Designing a minibinder for a TetR family regulator

The target is a TetR family transcriptional regulator from Actinomycetota.

Target sequence: MPKVVDHAQRRRDIVDALLELIASEGMAAATSRSLASHLGVSNGALWRYFKDKDDLLGATYQTVLDKSNQRVAEAIAGRSGIDAVLAMIETFFPLTPELQDEAKVVLAFWGVAAMNPTQASHGNPEMVQWSDEFASLLAEAVAAGELRPDTPVAALGAILLSVATNAQVEYVFQNEDGAARMADVRRLLESFRV

Starting binder: MRAFRLAFFLIYQPASFLKNFKVIKKKSGDGSDDVDFELLAKLLKRQEKNVKKVFKKQNDEEEDESSSEDDDDNLFSDDDDD

The two are predicted to dock like this:
Amino acid sequence: MPKVVDHAQRRRDIVDALLELIASEGMAAATSRSLASHLGVSNGALWRYFKDKDDLLGATYQTVLDKSNQRVAEAIAGRSGIDAVLAMIETFFPLTPELQDEAKVVLAFWGVAAMNPTQASHGNPEMVQWSDEFASLLAEAVAAGELRPDTPVAALGAILLSVATNAQVEYVFQNEDGAARMADVRRLLESFRV
Amino acid sequence: MRAFRLAFFLIYQPASFLKNFKVIKKKSGDGSDDVDFELLAKLLKRQEKNVKKVFKKQNDEEEDESSSEDDDDNLFSDDDDD
């Protein structure tokens, strides 16, 4: 049997190179030729490891999601209630160079889908998952007496996610660093405190 | 839910989300500890404003790019040409 580890590792190397290319040079520079040049391989060699562009982009997007989910899990570990909500939402704001690079990458994938809505028949399970996580942490804060008992946790969770993702859009398209919006989030949550 | 991408979801986030907050009872008295509905509304309206700005900028760039040469090997472009 051929070495499966070598194939899987090569796929990861190609994905990581694509992420670096998008973050450093933008979506328009993400051509199969530039990716192959970055890796020092022929254009044809890329397609030995990926069935087509959809396979490569799908694997790349999944890596972005895995990194985001790990970042969220690490941020909320050992926290609860409002502290966990704030820690989680900060992982989406473009407040550090790493999070700024993620905003560029995320918007490369999401911007294309936004321009072609008729092809979008797939759900966006990560948005549901993150909205539900915000709602769960908010419900925990209500149960702990940190937030008003009448807080509409599902709606507020959806709004928080929406504000965070709009901060990413503002960074990528308007070069806004998100600090003022993060301050607004803190002030909004404070207004729900008991 | 339709397959809304994050940016697409932001573009079409309706003001109707505010009605989910109408069930919050306002405290009697001075009202100094009430939920900041004005800030909530500002954040939602900011999304609409930014979406319009982004679409206008993208439309201007798309018109310029209509004369650009070939990017058919771009990984994010639509289908390859036949």
């Amino acid at each position: 049997m051929p070495k499966v580890v070598d194939h899987a590792q090569r796929r990861r190397d190609i994905v990581d190179a694509l992420l670096e290319l998008i973050a450093s040079e933008g979506m328009a520079a993400a051509t199969s030729r530039s990716l192959a040049s970055h890796l020092g391989v022929s254009n044809g060699a890329l397609w030995r490891y990926f069935k087509d562009k959809d396979d490569l982009l799908g694997a790349t997007y999944q890596t972005v999601l895995d990194k985001s989910n790990q970042r969220v899990a690490e941020a909320i570990a050992g926290r609860s209630g409002i502290d966990a909500v704030l820690a989680m939402i900060e992982t989406f704001f473009p407040l550090t160079p790493e999070l700024q690079d993620e905003a560029k990458v995320v918007l490369a994938f999401w911007g294309v889908a936004a321009m072609n809505p008729t092809q979008a028949s797939h759900g966006n399970p990560e948005m549901v998952q993150w909205s539900d996580e915000f709602a769960s942490l908010l419900a925990e804060a209500v149960a702990a007496g940190e937030l008003r008992p009448d807080t509409p946790v599902a709606a507020l969770g959806a709004i928080l996610l929406s504000v965070a993702t709009n901060a990413q859009v503002e960074y990528v398209f308007q070069n806004e660093d998100g600090a003022a919006r993060m301050a607004d989030v803190r002030r909004l949550l404070e207004s729900f405190r008991v | 839910m339709r397959a809304f991408r994050l940016a697409f979801f932001l573009i079409y986030q309706p003001a109707s989300f505010l009605k989910n907050f109408k069930v919050i009872k306002k405290k009697s008295g001075d009202g100094s500890d009430d939920v900041d509905f004005e800030l909530l509304a500002k954040l939602l309206k900011r999304q609409e404003k930014n979406v319009k700005k982004v679409f206008k900028k993208q439309n201007d760039e798309e018109e310029d790019e209509s004369s650009s040469e070939d990017d058919d090997d771009n990984l994010f472009s639509d289908d390859d040409d036949d």

All structures and effects described here are a model's predictions, unverified by experiment.

1. Q: Is binding diminished with phenylalanine in place of Leu43, in the binder's second helix? A: No, it is predicted to be enhanced. Both side chains rest against target Val163 and Asp184, but the larger ring may fill the space better. The binder also shifts, bringing its first helix against target Trp110, Met115 and Phe173 while Phe17 and Phe21 lose some contacts. This variant becomes the parent sequence, the best design so far.

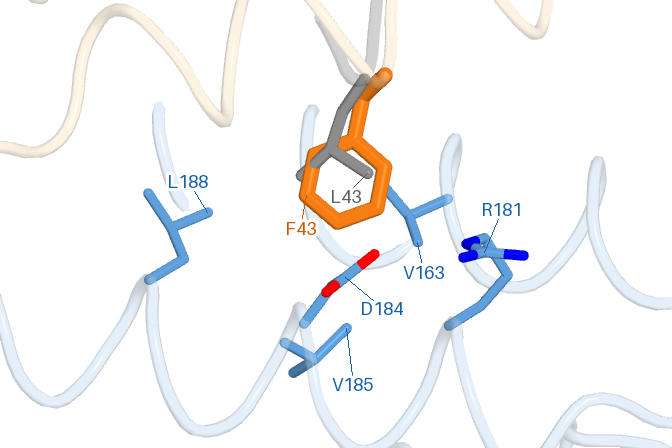
Phenylalanine (orange) in place of Leu43 (gray), near target Val163, Asp184 and Val185 (blue). Dashes in these pictures mark polar contacts in a single prediction; the discussion ignores those that don't recur across predictions.

2. Q: True or false: isoleucine in place of Asp36, serine in place of Asn50 and phenylalanine in place of Asp79 weaken binding. A: True, predicted binding is far weaker, with no reliable placement on the target. In the parent sequence, Asp36 and Asp79 form salt bridges with target Arg187 and Lys53, and Asn50 hydrogen-bonds to target Asn166, Glu170 and Gln174. Losing any of these could matter.

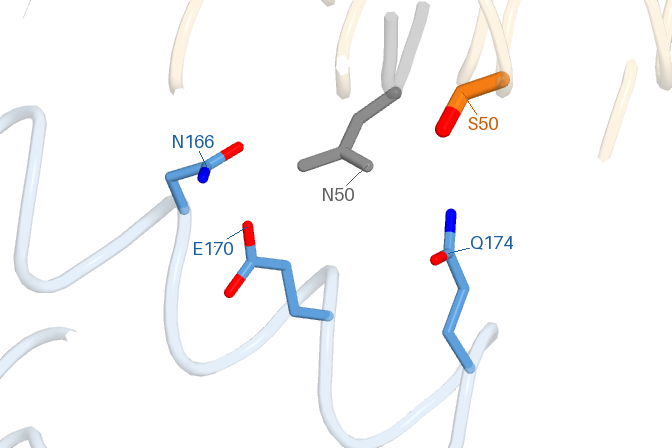
Serine in place of Asn50, near target Asn166, Glu170 and Gln174.

3. Q: Is the variant with only isoleucine in place of Asp36 going to bind worse? A: Yes, far worse in the model, which again cannot place it confidently. This second-helix mutation is enough to upset the current parent sequence, perhaps because isoleucine cannot pair with target Arg187.

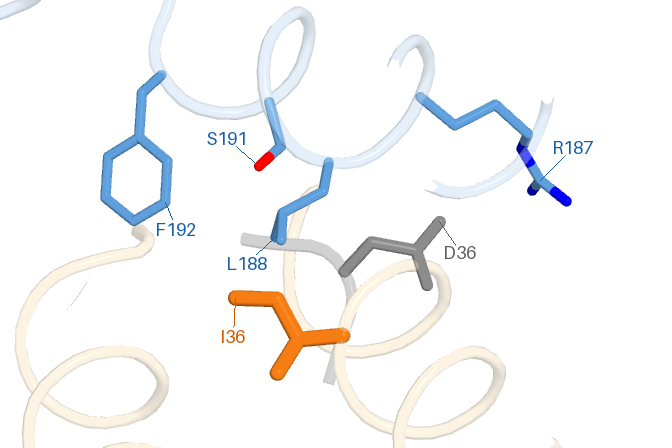
Isoleucine in place of Asp36, near target Arg187, Leu188, Ser191 and Phe192.

4. Q: What happens to binding with alanine in place of Tyr12, in the first helix? A: It likely goes down. Tyrosine only grazes target Ala120, and alanine makes no lasting contact. However, the binder shifts, and Arg5, Leu6 and Phe9 lose contacts as their neighbors gain others, so the effect may be indirect. The parent sequence stays.

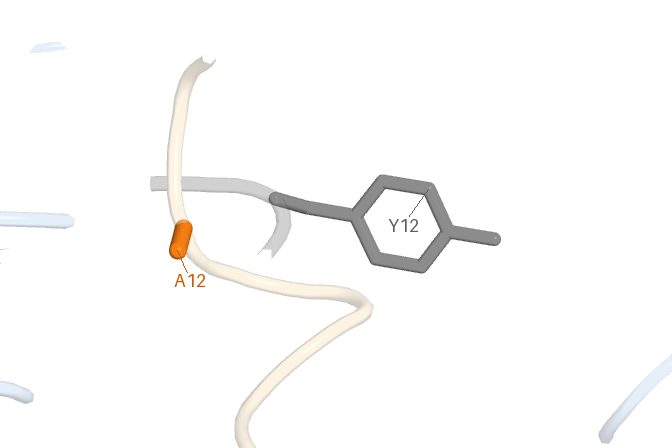
Alanine in place of Tyr12, with the old binder overlaid on the new pose and no target residue close enough to draw.

5. Q: Is binding lost with leucine in place of Ser28, isoleucine in place of Gln47 and phenylalanine in place of Asp79? A: No, a gain is predicted. Ser28, in the first helix, only brushes target Asp150, whereas leucine lies against Asp150, Pro152 and Phe192, plausibly adding hydrophobic contact. Ile47 still meets target Asn166 but loses the hydrogen bond to Ser162, and Phe79 gives up the salt bridge with no steady replacement. Credit cannot be divided, and all three enter the parent sequence.

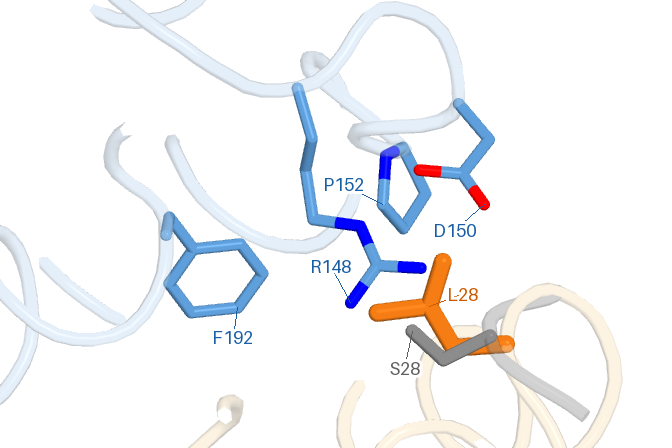
Leucine in place of Ser28, near target Asp150, Pro152 and Phe192.

6. Q: Verdict on isoleucine in place of Asp36, serine in place of Asn50 and valine in place of Lys53? A: Beneficial, by prediction, and all three are carried forward. Ile36 nestles against target Leu188, Ser191 and Phe192. Ser50 keeps only the hydrogen bond to target Asn166, and Val53 rests on target Gln174, which lysine scarcely reached. Isoleucine failed earlier, so its effect evidently depends on the surrounding sequence. Notably, Asp36 had already lost its salt bridge in the sequence mutated here.

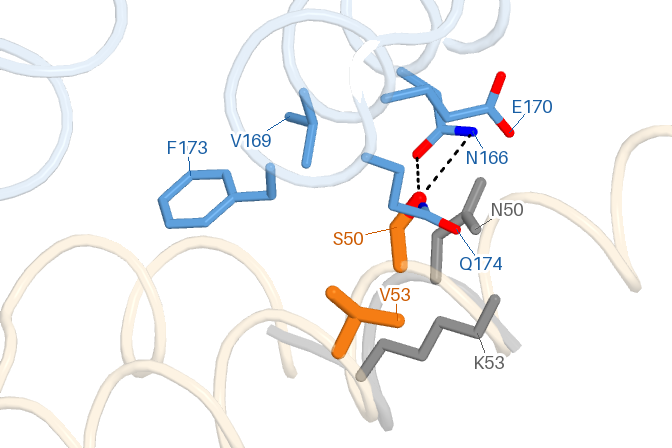
Serine in place of Asn50 and valine in place of Lys53, near target Asn166, Glu170 and Gln174.

7. Q: Is binding diminished with isoleucine in place of Leu39, in the second helix? A: No, predicted binding is about the same. These similarly sized hydrophobic residues both touch target Asp184, Arg187 and Leu188. The parent sequence stays.

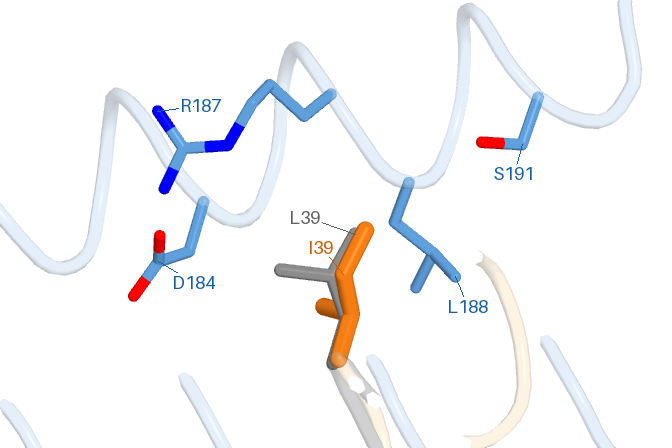
Isoleucine in place of Leu39, near target Asp184, Arg187 and Leu188.

8. Q: True or false: proline in place of Asp81, in the binder's tail, weakens binding. A: False; modelled binding barely shifts. Neither residue holds steadily to the target, which probably explains the tolerance. The mutation is not kept.

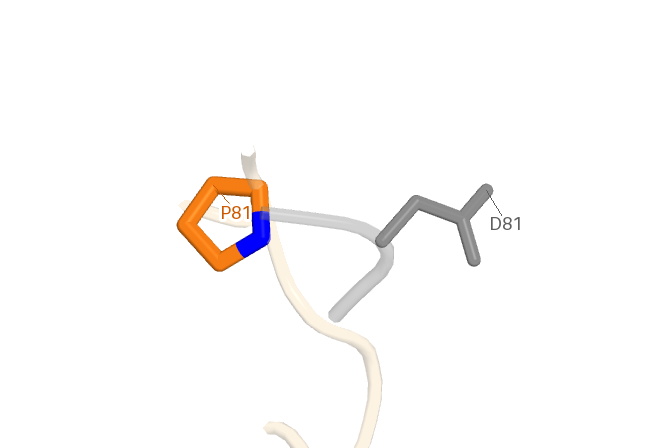
Proline in place of Asp81, with the old binder overlaid on the new pose and no target residue close enough to draw.

9. Q: Is the variant with arginine in place of Leu28, alanine in place of Leu40 and arginine in place of Lys42 going to bind worse? A: Yes, much worse by prediction, with no dependable pose. Leu28 had covered target Phe192, Leu40 had met target Ile159 and Leu188, and Lys42 had paired with target Asp184. Removing hydrophobic cover is a plausible cause, though no mutation is tested alone.

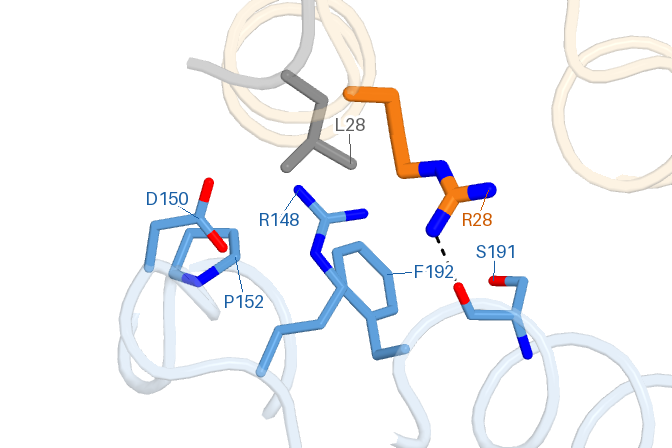
Arginine in place of Leu28, near target Arg148, Asp150 and Phe192.

10. Q: What happens to binding with glutamine in place of Arg5, in the first helix? A: It likely stays put. Glutamine keeps the contact with target Met115 and adds Gly111, so positive charge seems unnecessary here. The parent sequence is unchanged.

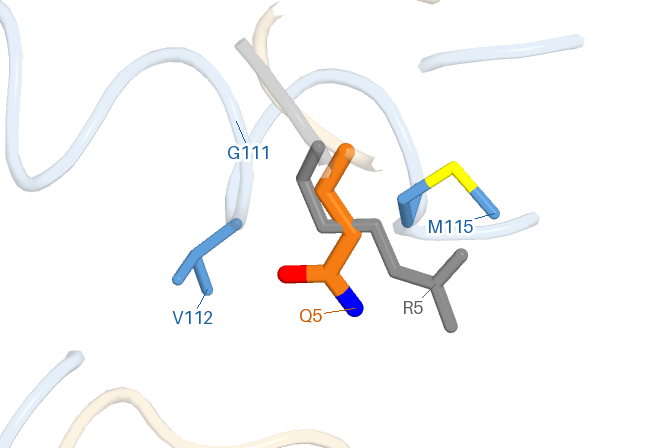
Glutamine in place of Arg5, near target Gly111 and Met115.

11. Q: Is binding lost with asparagine in place of Gln13, isoleucine in place of Val23 and leucine in place of Lys42? A: Yes, predicted binding declines sharply, leaving no trustworthy pose. Gln13 had only skimmed target Ser162, and Val23 had touched target Ala155. Leucine cannot reproduce Lys42's salt bridge with target Asp184, a possible but unproven cause.

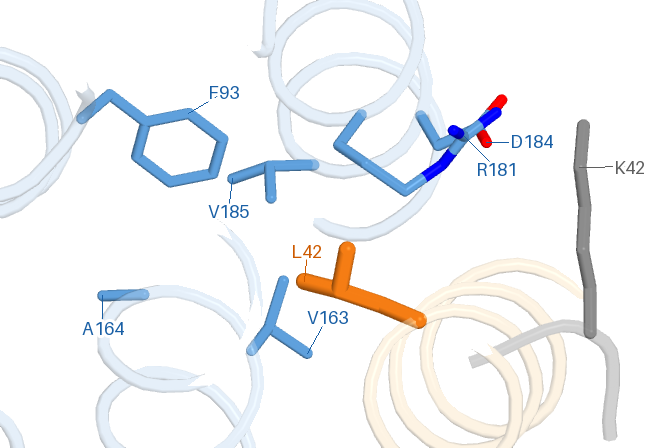
Leucine in place of Lys42, overlaid on the earlier pose near target Arg181, Asp184 and Val185.

12. Q: Verdict on glutamine in place of Phe8, in the first helix? A: Neutral in the model, and not kept. The ring's contact with target Ala114 disappears without a steady substitute, suggesting that it contributes little.

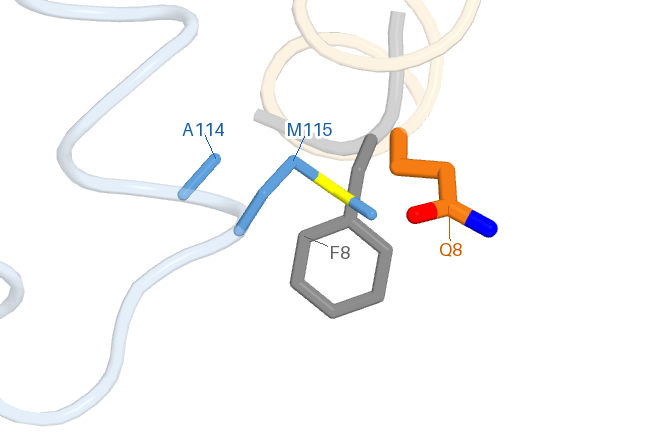
Glutamine in place of Phe8, near target Ala114 and Met115.

13. Q: Is binding diminished with valine in place of Leu6, threonine in place of Ile36 and histidine in place of Asn74? A: No, it is expected to remain similar. Val6 keeps target Phe173 but loses Trp110. Thr36 trades contact with target Leu188 for a side-chain hydrogen bond to Ser191. In the tail, His74 keeps a hydrogen bond to target Met27's backbone and lies against Met27, Ala28 and Ala30. Gains and losses may cancel, and the parent sequence stays.

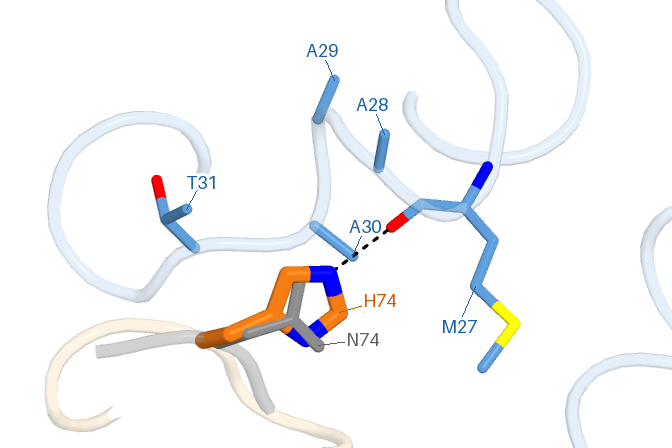
Histidine in place of Asn74, near target Met27, Ala28 and Ala30.

14. Q: True or false: alanine in place of Arg46, in the second helix, weakens binding. A: False; computed binding hardly moves. Arginine forms a salt bridge with target Glu170 but also sits near positively charged target Arg181. Alanine removes both attraction and repulsion, which may offset each other. It is not adopted.

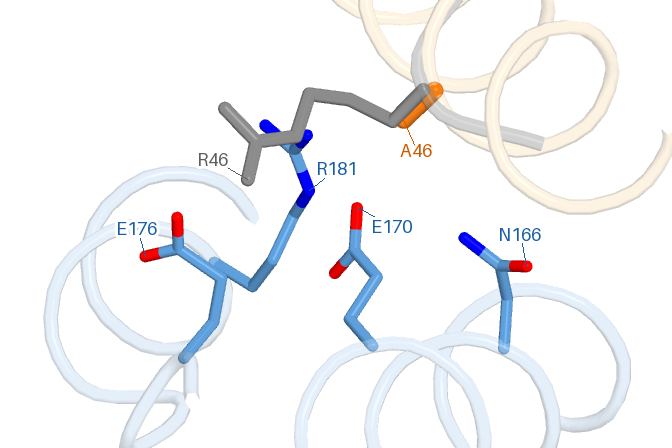
Alanine in place of Arg46, near target Glu170 and Arg181.

15. Q: Is the variant with leucine in place of Val23, histidine in place of Lys42 and threonine in place of Asp73 going to bind worse? A: Yes, far worse in the model, which finds no convincing pose. Val23's neighbor was target Ala155, while Asp73, in the third helix, hydrogen-bonded to target Ser32 and paired with Arg33. Losing that salt bridge, or Lys42's with target Asp184, could contribute.

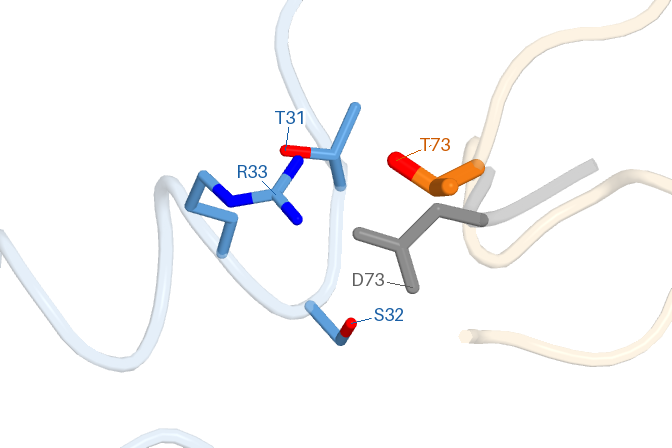
Threonine in place of Asp73, near target Thr31, Ser32 and Arg33.

16. Q: What happens to binding with isoleucine in place of Val23, threonine in place of Lys27 and isoleucine in place of Leu39? A: It likely holds level, so the parent sequence stays. Both isoleucines preserve their predecessors' contacts, while Thr27 keeps target Pro152 but loses Asp150. The tolerance of Ile23 suggests that variant 11 suffered from its other mutations or their combination.

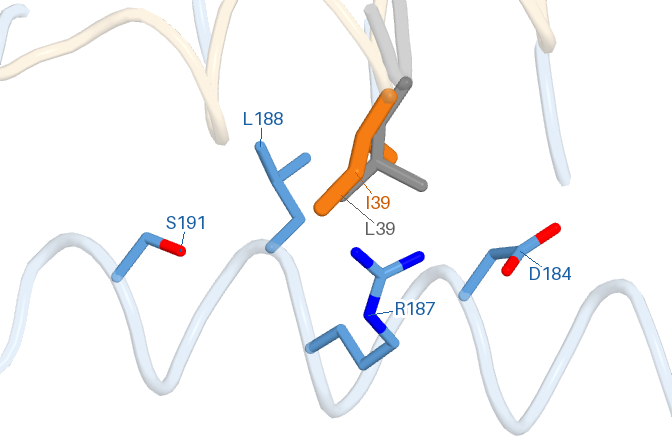
Isoleucine in place of Leu39, beside target Asp184, Arg187 and Leu188.

17. Q: Is binding lost with histidine in place of Leu40, isoleucine in place of Phe43 and proline in place of Lys57? A: Yes, a steep decline is predicted, and the binder's placement becomes uncertain. Histidine brings polarity to a site facing target Ile159 and Leu188, isoleucine shrinks the side chain facing target Val163 and Val185, and proline may distort the second helix where lysine met target Phe173. Any could be responsible.

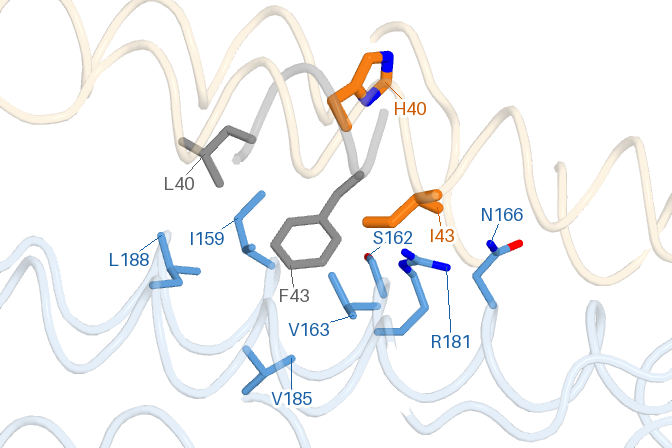
Histidine in place of Leu40 and isoleucine in place of Phe43, overlaid on the earlier pose near target Ile159, Val163 and Leu188.

The best design is variant 6, with a confidently modelled interface and far better predicted binding than the start.

Final binder: MRAFRLAFFLIYQPASFLKNFKVIKKKLGDGSDDVIFELLAKFLKRIEKSVKVVFKKQNDEEEDESSSEDDDDNLFSDFDDD

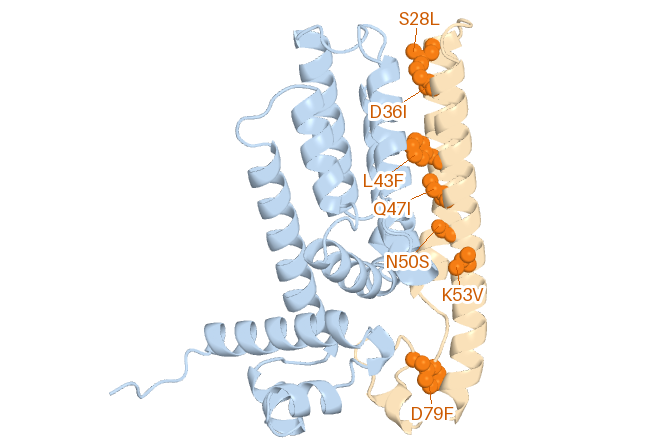
The final complex, with the target pale blue, the binder pale orange and side chains that differ from the start as orange spheres.

The predictions favor a hydrophobic binder face against target Ile159, Val163, Val185, Leu188 and Phe192. Phenylalanine at binder position 43 has the clearest support, alongside Leu28, Leu40 and either leucine or isoleucine at 39. Isoleucine suits position 36 only in some backgrounds. Binder Leu75 and Phe76 occupy a separate hydrophobic site around target Ile22, Trp47 and Phe109, though neither was varied.

Among polar contacts, the predictions favor keeping binder Lys42 opposite target Asp184 and, more tentatively, Asp73 opposite target Arg33. Binder positions 5, 8, 46 and 81 tolerate the replacements tried. Alanine at 12 is best avoided. Replacing Leu40 or Lys42, or putting proline in the second helix, also looks risky, although those mutations appeared only in combinations.